# Editing a minibinder against the bacterial ferric uptake regulation protein

The binder covered a surface of the bacterial ferric uptake regulation protein that ran from a helical patch with an exposed tyrosine, across a loop rich in polar residues, to neighbouring strands and loops bearing hydrophobic side chains. All structures and binding outcomes described here were predicted by a model, and none was measured in an experiment.

Target sequence: MEKLRGLGLKLTPQRIAIMQYLDGNTDHPTADVIHKSLTKKYPTMSMATVYNTLDILTNRGCVRELTIEPQKKRFDPNTTHHHHLICLVCKKIVDVHRVENVHLPPEEQGDFEIIGHHIEFYGMCKPCKEENGGETVKQTGQPKELRKEIP

Starting binder sequence: ETEEEKEELRKKARAYLKRNYKKGLRIVNFRFNRIVKNIDKSGFTLKLAKRLHKQHLREVKEQYLEDLREVEQ

Predicted complex (target, then binder):
């Protein structure tokens, strides 16, 4: 907040509201969730304002854009060292706070001074694996729960 | 704010959304290629991977179009 103000960013009441909504938020909200949550108090807040504010905050390192869900970007105001685990089937996101033995060999560092990293793990959660494991494939010929085939 | 200022915000939002759309397509394709390349070790069947690939591409496009519509309002 104060760092952005010191960089000459205009802090309108609407931008402050977005920053306050994100501060300490652990729900990984999307832009539309942020907008809907704030329109009761700020009925003239546009989606364009939300997107522009998020773009600024992401570019300045104040918020991390989570690209694990490419169709629906989520935002995490916690930029400290933590990582994410995502199920590609149900899209559940889990925070991971400890990953050991992540080292970049000196020969790969080149001329860089390394200041941090983020790791995203993606795969299939245990419940989804149990529902979609090979056993469900072997019942071919039965209608899937997704939709009813021709009677 | 003036109508000119509102349109400038919309222009920036459209550019932002287009960048995100392109990133989304790249992520979906990258993940699909990784799953298929390692299919035996991935826990996915090829049928499931192909279904999710089509679904995720569709979701990225549909979300982008909806987000654009909301910006134009």
């Amino acid at each position: 907040m104060e760092k952005l103000r010191g960089l000459g960013l205009k802090l309108t009441p609407q931008r402050i509201a977005i920053m306050q909504y994100l501060d300490g938020n652990t729900d990984h909200p999307t832009a539309d969730v942020i907008h809907k949550s704030l329109t009761k108090k700020y009925p003239t807040m546009s989606m364009a304002t939300v997107y522009n504010t998020l773009d600024i905050l992401t570019n300045r390192g104040c918020v991390r854009e989570l690209t694990i869900e490419p169709q629906k970007k989520r935002f995490d105001p916690n930029t400290t060292h933590h990582h994410h685990l995502i199920c590609l089937v149900c899209k559940k996101i889990v925070d991971v706070h400890r990953v050991e033995n992540v080292h970049l060999p000196p020969e790969e560092q080149g001329d860089f001074e390394i200041i941090g990293h983020h790791i995203e793990f993606y795969g299939m959660c245990k419940p989804c694996k149990e529902e979609n494991g090979g056993e469900t494939v072997k019942q071919t010929g039965q209608p899937k729960e997704l939709r009813k085939e021709i009677p | 704010e003036t109508e000119e200022e509102k349109e400038e915000l919309r222009k920036k939002a459209r550019a932002y959304l287009k960048r995100n759309y392109k990133k989304g397509l790249r992520i979906v394709n990258f993940r699909f290629n990784r799953i298929v390349k390692n299919i035996d070790k991935s826990g996915f069947t090829l049928k499931l991977a192909k279904r999710l690939h089509k679904q995720h591409l569709r979701e990225v496009k549909e979300q982008y179009l909806e987000d654009l519509r909301e910006v134009e309002q």

The 73-residue binder met the target with two helices and the loop between them. Each set of edits was made on the best design so far, and edited positions always refer to the binder.

## 1. F to Y at position 44 and R to S at position 51

In the binder's loop, F44 rested against target L88, G123 and M124, while R51 in helix 2 grazed target N132. The model found the edited design about as likely to bind as the start, which was retained. Y44 formed a hydrogen bond to the backbone of target G123 but lost L88, possibly an even trade. S51 made no lasting contact.

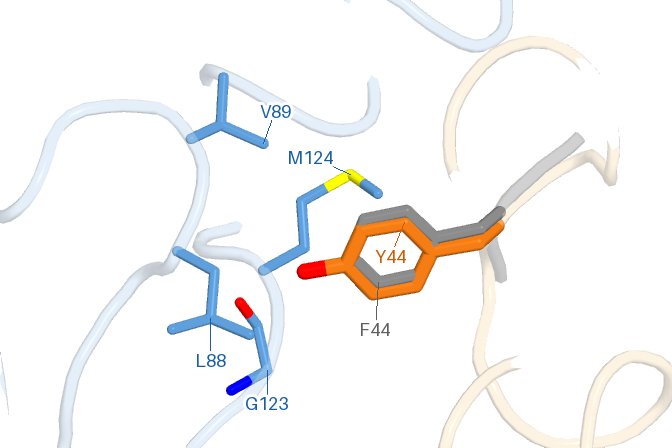
F to Y at position 44, with the old side chain in gray, the new one in orange, and target L88, V89, G123 and M124 in blue. Only one of the repeated predictions is pictured each time, with dashes for its possible hydrogen bonds; only those that persist from model to model count as bonds in the text.

## 2. L to V at position 9 and R to G at position 51

L9 in helix 1 lay against target N52 and shared a backbone hydrogen bond with it, and R51 was marginal to the interface. The predicted likelihood of binding hardly moved, so neither edit was kept. The shorter V9 touched target A48 instead, and G51 had no steady partner. One small hydrophobic contact may simply have replaced another.

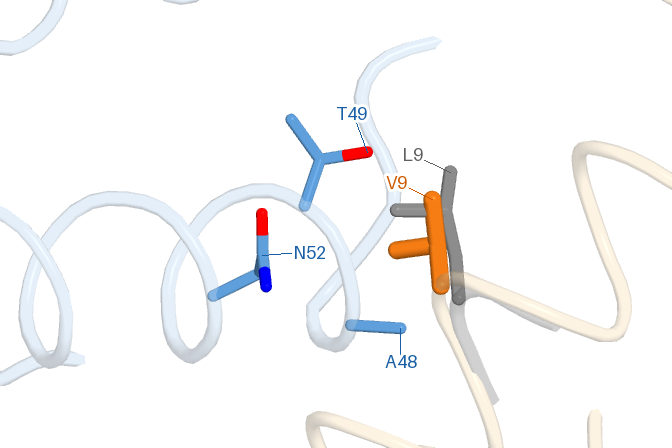
L to V at position 9, beside target A48, T49 and N52.

## 3. L to E at position 9 and D to N at position 67

L9 contacted target N52, and D67 in helix 2 packed against and hydrogen bonded to target Y51. By the model, this design was more likely to bind, and it became the best design so far.

E9 kept the backbone hydrogen bond to target N52 and added one through its side chain. N67 retained target Y51 and also bonded to the side chain and backbone of target Q71, plausibly because an amide can donate hydrogen bonds as well as accept them. Backbone hydrogen bonds also appeared from binder A13 to target N52 and from binder L17 and N20 to target Q71, while binder K23 lost its salt bridge to target E65. This comparison alone could not divide the credit between the edits.

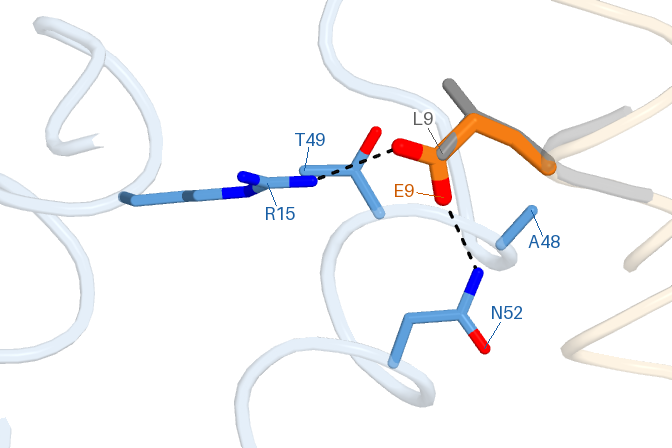
L to E at position 9, with target R15, A48, T49 and N52.

## 4. G to Y at position 24

G24 in helix 1 only brushed target P70. With tyrosine there, binding became far less likely in the model, and the edit was dropped. The binder could no longer be placed reliably, which suggested that a large ring did not fit so near the target loop.

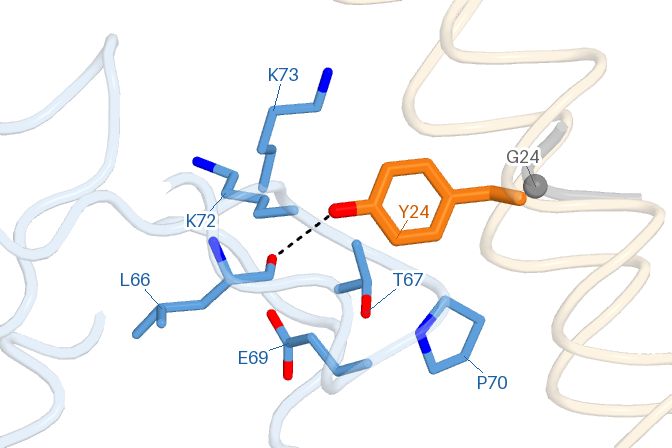
G to Y at position 24, near target T67, E69, P70 and K73.

## 5. A to V at position 13 and F to R at position 30

In helix 1, A13 sat against target A48 and Y51 and had a backbone hydrogen bond to N52, whereas F30 scarcely reached target Y122. The model judged this design far less likely to bind, and it was discarded. No dependable complex emerged. Crowding by the branched valine was a plausible cause, although the new arginine could have contributed.

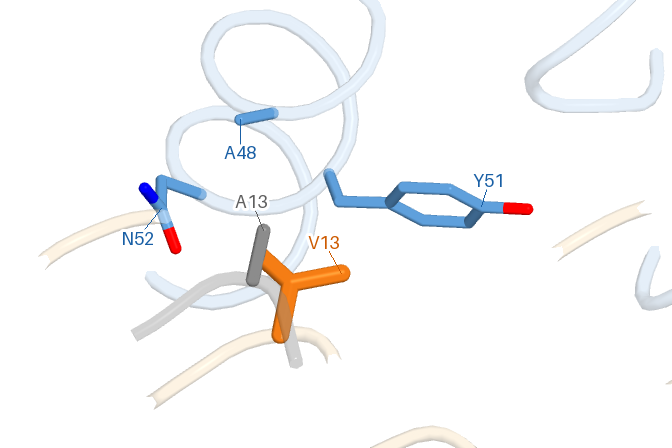
A to V at position 13, with target A48, Y51 and N52.

## 6. V to M at position 71

V71, near the end of helix 2, leaned on target Y51. The edit lowered the predicted likelihood of binding, so valine stayed. M71 contacted target A48 instead, and the binder lost the side-chain hydrogen bond from E9 to target N52 and the backbone bonds from L17 and N20 to target Q71. The longer side chain may have nudged helix 1 out of position.

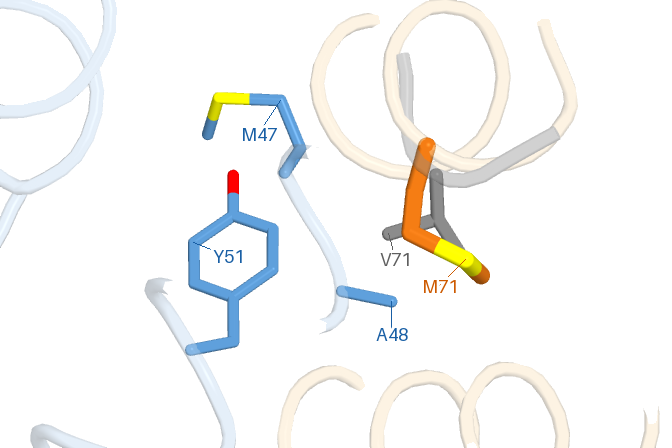
V to M at position 71, alongside target M47, A48 and Y51.

## 7. A to Y at position 13 and V to Y at position 60

A13 faced target A48 and Y51, and V60 in helix 2 touched target P70. This pair left the design far less likely to bind, by the model, and was not kept. The binding arrangement became uncertain. Both edits put large rings where small residues already met the target, so either could have caused crowding.

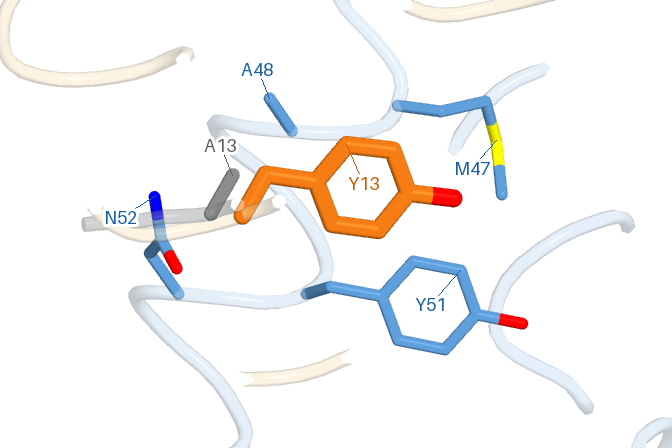
A to Y at position 13, with target M47, A48, Y51 and N52.

## 8. Q to V at position 63

Q63 in helix 2 lay along target Q71 and K72. The valine design was predicted to be less likely to bind and was set aside. V63 reached only Q71, and the backbone bonds from binder L17 and N20 to that residue disappeared. Renewed packing of binder I27 and V28 against target P70 apparently did not compensate. A longer, polar side chain probably suited this loop better.

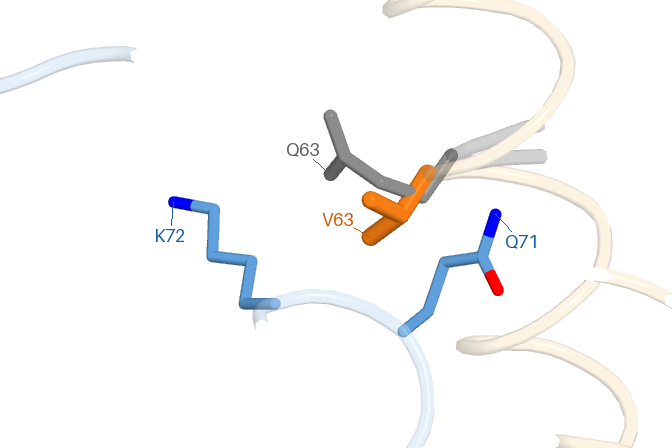
Q to V at position 63, next to target Q71 and K72.

## 9. F to N at position 30 and S to T at position 42

F30 made glancing contact with target Y122, and S42, at the end of helix 1, had no consistent partner. The model gave about the same likelihood of binding, leaving the best design so far unchanged. Neither new residue engaged the target steadily, suggesting that both positions were peripheral.

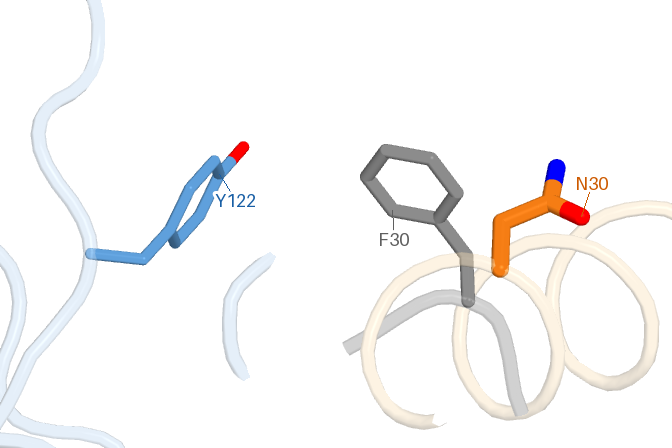
F to N at position 30, near target Y122.

## 10. K to A at position 23

K23 in helix 1 lay close to another positive charge, target K73. Alanine made predicted binding neither more nor less likely and was not adopted. A23 had no stable contact. The repulsion it removed may have been weak, since exposed lysines can bend away from each other.

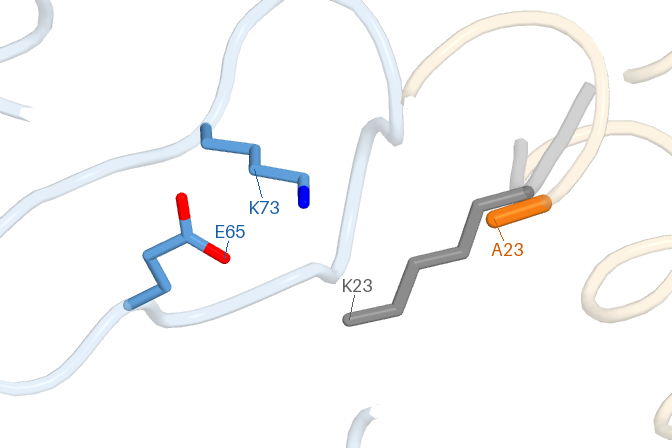
K to A at position 23, with target E65 and K73.

## 11. Y to N at position 16 and G to V at position 24

Y16 in helix 1 packed against target Y51 and D55 and hydrogen bonded to E65, while G24 skimmed target P70. Binding was far less likely according to the model, and both edits were dropped. There was no reliable complex to inspect. Loss of the aromatic ring could have been responsible, as could added bulk at position 24, in line with design 4.

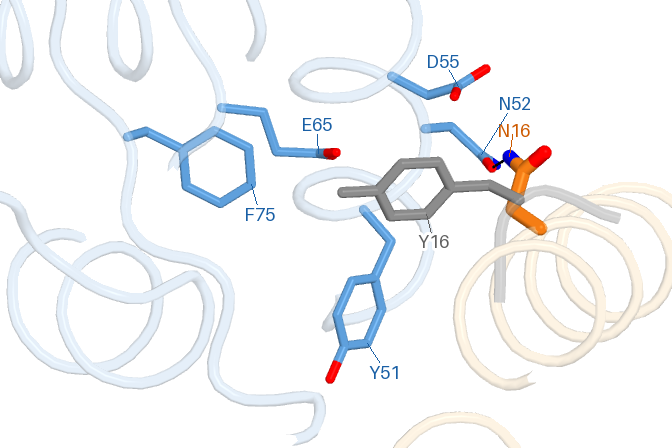
Y to N at position 16, among target Y51, N52, D55, E65 and F75.

## 12. A to M at position 13 and S to A at position 42

A13 was tucked against target A48 and Y51, whereas S42 had no steady contact. The resulting design was far less likely to bind in the model and was discarded. Its placement on the target was unresolved. Methionine was the likelier cause, because position 42 had tolerated a different edit in design 9.

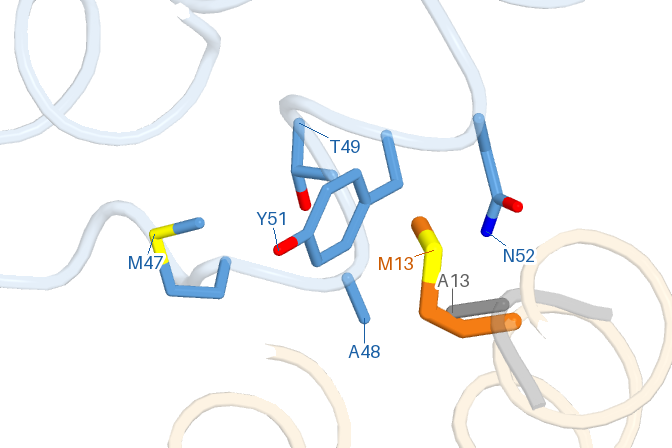
A to M at position 13, overlaid on the earlier design's pose, with target M47, A48, Y51 and N52.

## 13. E to L at position 9

This edit restored the starting residue in place of E9, which had backbone and side-chain hydrogen bonds to target N52. The model rated the design less likely to bind, so glutamate remained. L9 merely rested against N52, and hydrogen bonds from binder A13 to target N52 and from binder N67 to target Y51 were also lost. The reversal isolated a contribution from E9, probably through support of this polar network.

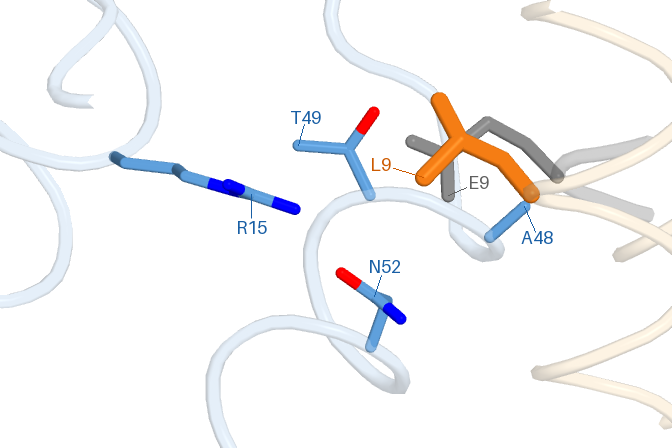
E to L at position 9, beside target R15, A48, T49 and N52.

## 14. L to I at position 48

L48 in helix 2 touched target N132. Its isomer left the predicted chance of binding essentially unchanged and was not carried forward. I48 kept the same contact, suggesting little preference between the two shapes.

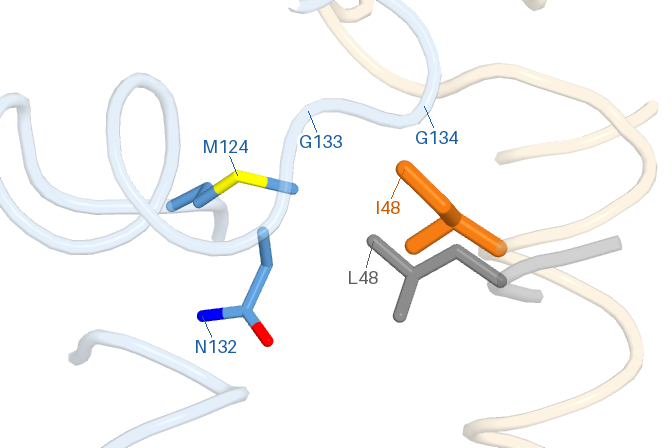
L to I at position 48, near target M124, N132, G133 and G134.

## 15. A to L at position 13 and E to D at position 70

A13 contacted target A48, Y51 and N52, and E70 in helix 2 sat near the similarly charged target D32. By the model, the design was less likely to bind, and neither edit was retained. L13 kept only Y51, while binder E9 lost its hydrogen bonds to target N52, as though the added bulk had displaced helix 1. D70 touched target M47 but still held a negative charge near D32. The effects of the two edits were not separated.

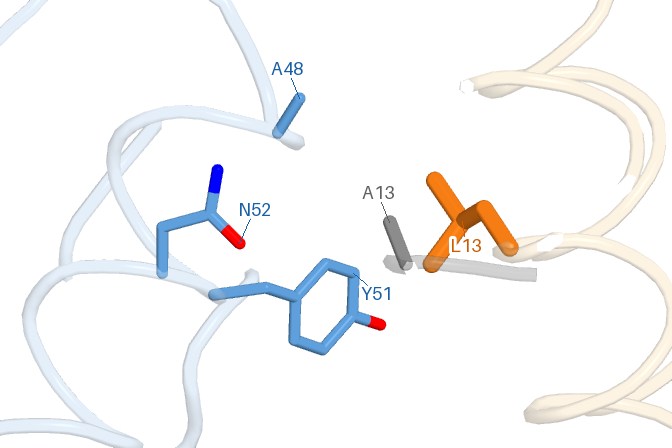
A to L at position 13, with target A48, Y51 and N52.

## 16. L to Y at position 17 and R to A at position 19

In helix 1, L17 pressed against target Y51 and had a backbone hydrogen bond to Q71, while R19 formed a salt bridge with target D55. Together the edits made predicted binding far less likely, and they were rejected. The model settled on no clear arrangement. An oversized ring, the missing salt bridge or both could have accounted for this.

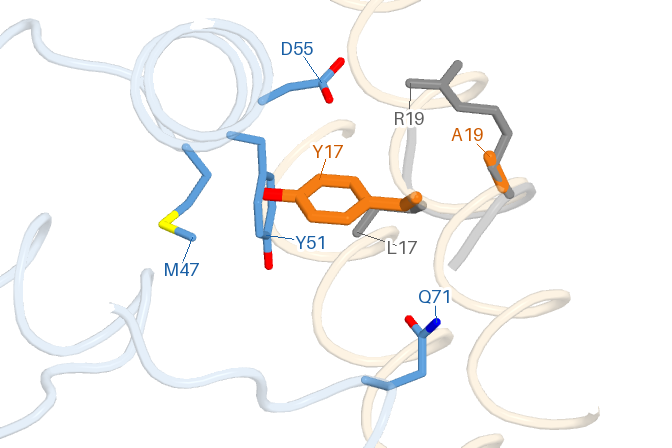
L to Y at position 17 and R to A at position 19, overlaid on the earlier design's pose, with target M47, Y51, D55 and Q71.

## 17. E to K at position 70

E70 held its negative charge close to target D32. Reversing the charge made the design more likely to bind, by the model, and it became the best design so far. K70 formed a salt bridge with D32 and lay against target M47. The gain probably came from turning repulsion into attraction, with the hydrocarbon stem of lysine adding some packing.

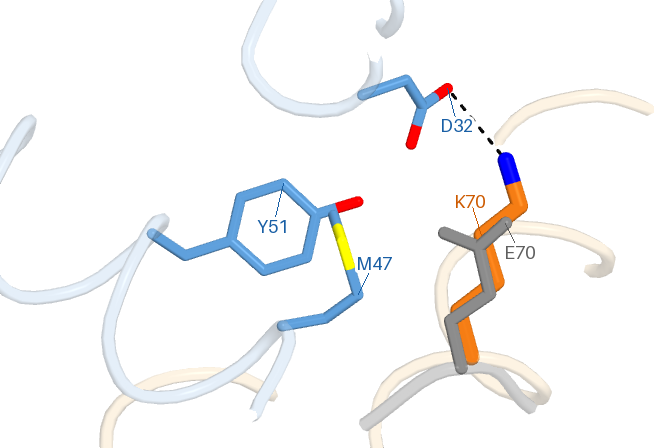
E to K at position 70, with target D32, M47 and Y51.

## 18. R to K at position 51 and E to A at position 72

In the best design so far, binder R51 formed a salt bridge with target E135, and E72 in helix 2 had no regular contact. The predicted likelihood of binding rose, and both edits were carried forward. Neither new residue contacted the target steadily, and binder L48 lost a contact with target M124. The contacts did not explain the gain, and neither edit could be credited alone.

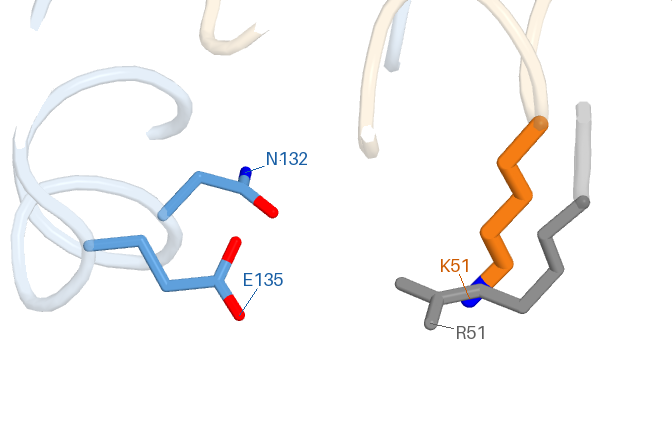
R to K at position 51, near target N132 and E135.

## 19. L to A at position 17

L17 packed against target Y51 and shared a backbone hydrogen bond with target Q71. With alanine, the model found binding far less likely, so leucine was kept. No trustworthy placement was obtained. Leucine probably supplied hydrophobic packing beside Y51 that a methyl group could not replace.

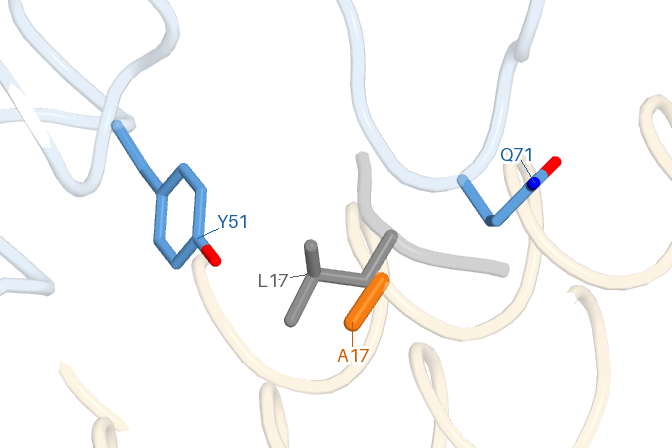
L to A at position 17, beside target Y51 and Q71.

## The final design

Design 18 was the best overall. It carried L to E at position 9, R to K at position 51, D to N at position 67, E to K at position 70 and E to A at position 72. By the model, it was far more likely to bind than the start, and its interface was predicted with confidence.

Final binder sequence: ETEEEKEEERKKARAYLKRNYKKGLRIVNFRFNRIVKNIDKSGFTLKLAKKLHKQHLREVKEQYLENLRKVAQ

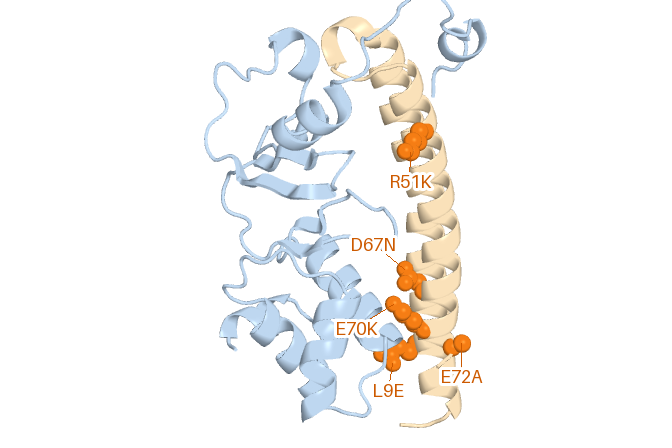
The whole final complex, with the target in pale blue, the binder in pale orange and side chains that differ from the start as orange spheres.

## What the predictions favored

The predictions favored a close fit around target Y51, supplied by binder A13, Y16, L17, N67 and V71. Single edits supported leucine over alanine at position 17 and compact valine over methionine at position 71. Very small residues appeared best at positions 13 and 24. Every design that enlarged either fared worse, although position 13 was never edited alone.

Around this core, the model preferred complementary polar side chains: glutamate at position 9 near target T49 and N52, glutamine at position 63 along target E69, Q71 and K72, and lysine at position 70 opposite target D32. The binder's N67 amide, Y16 ring and R19 salt bridge to target D55 also looked useful, but were tested only in paired edits. Positions 23, 30, 42, 44, 48 and 51 each tolerated at least one substitution.

The changes to avoid, by these predictions, were added bulk at positions 13 and 24, loss of packing against target Y51, hydrophobic replacements for E9 or Q63 in the binder, and a negative charge facing target D32.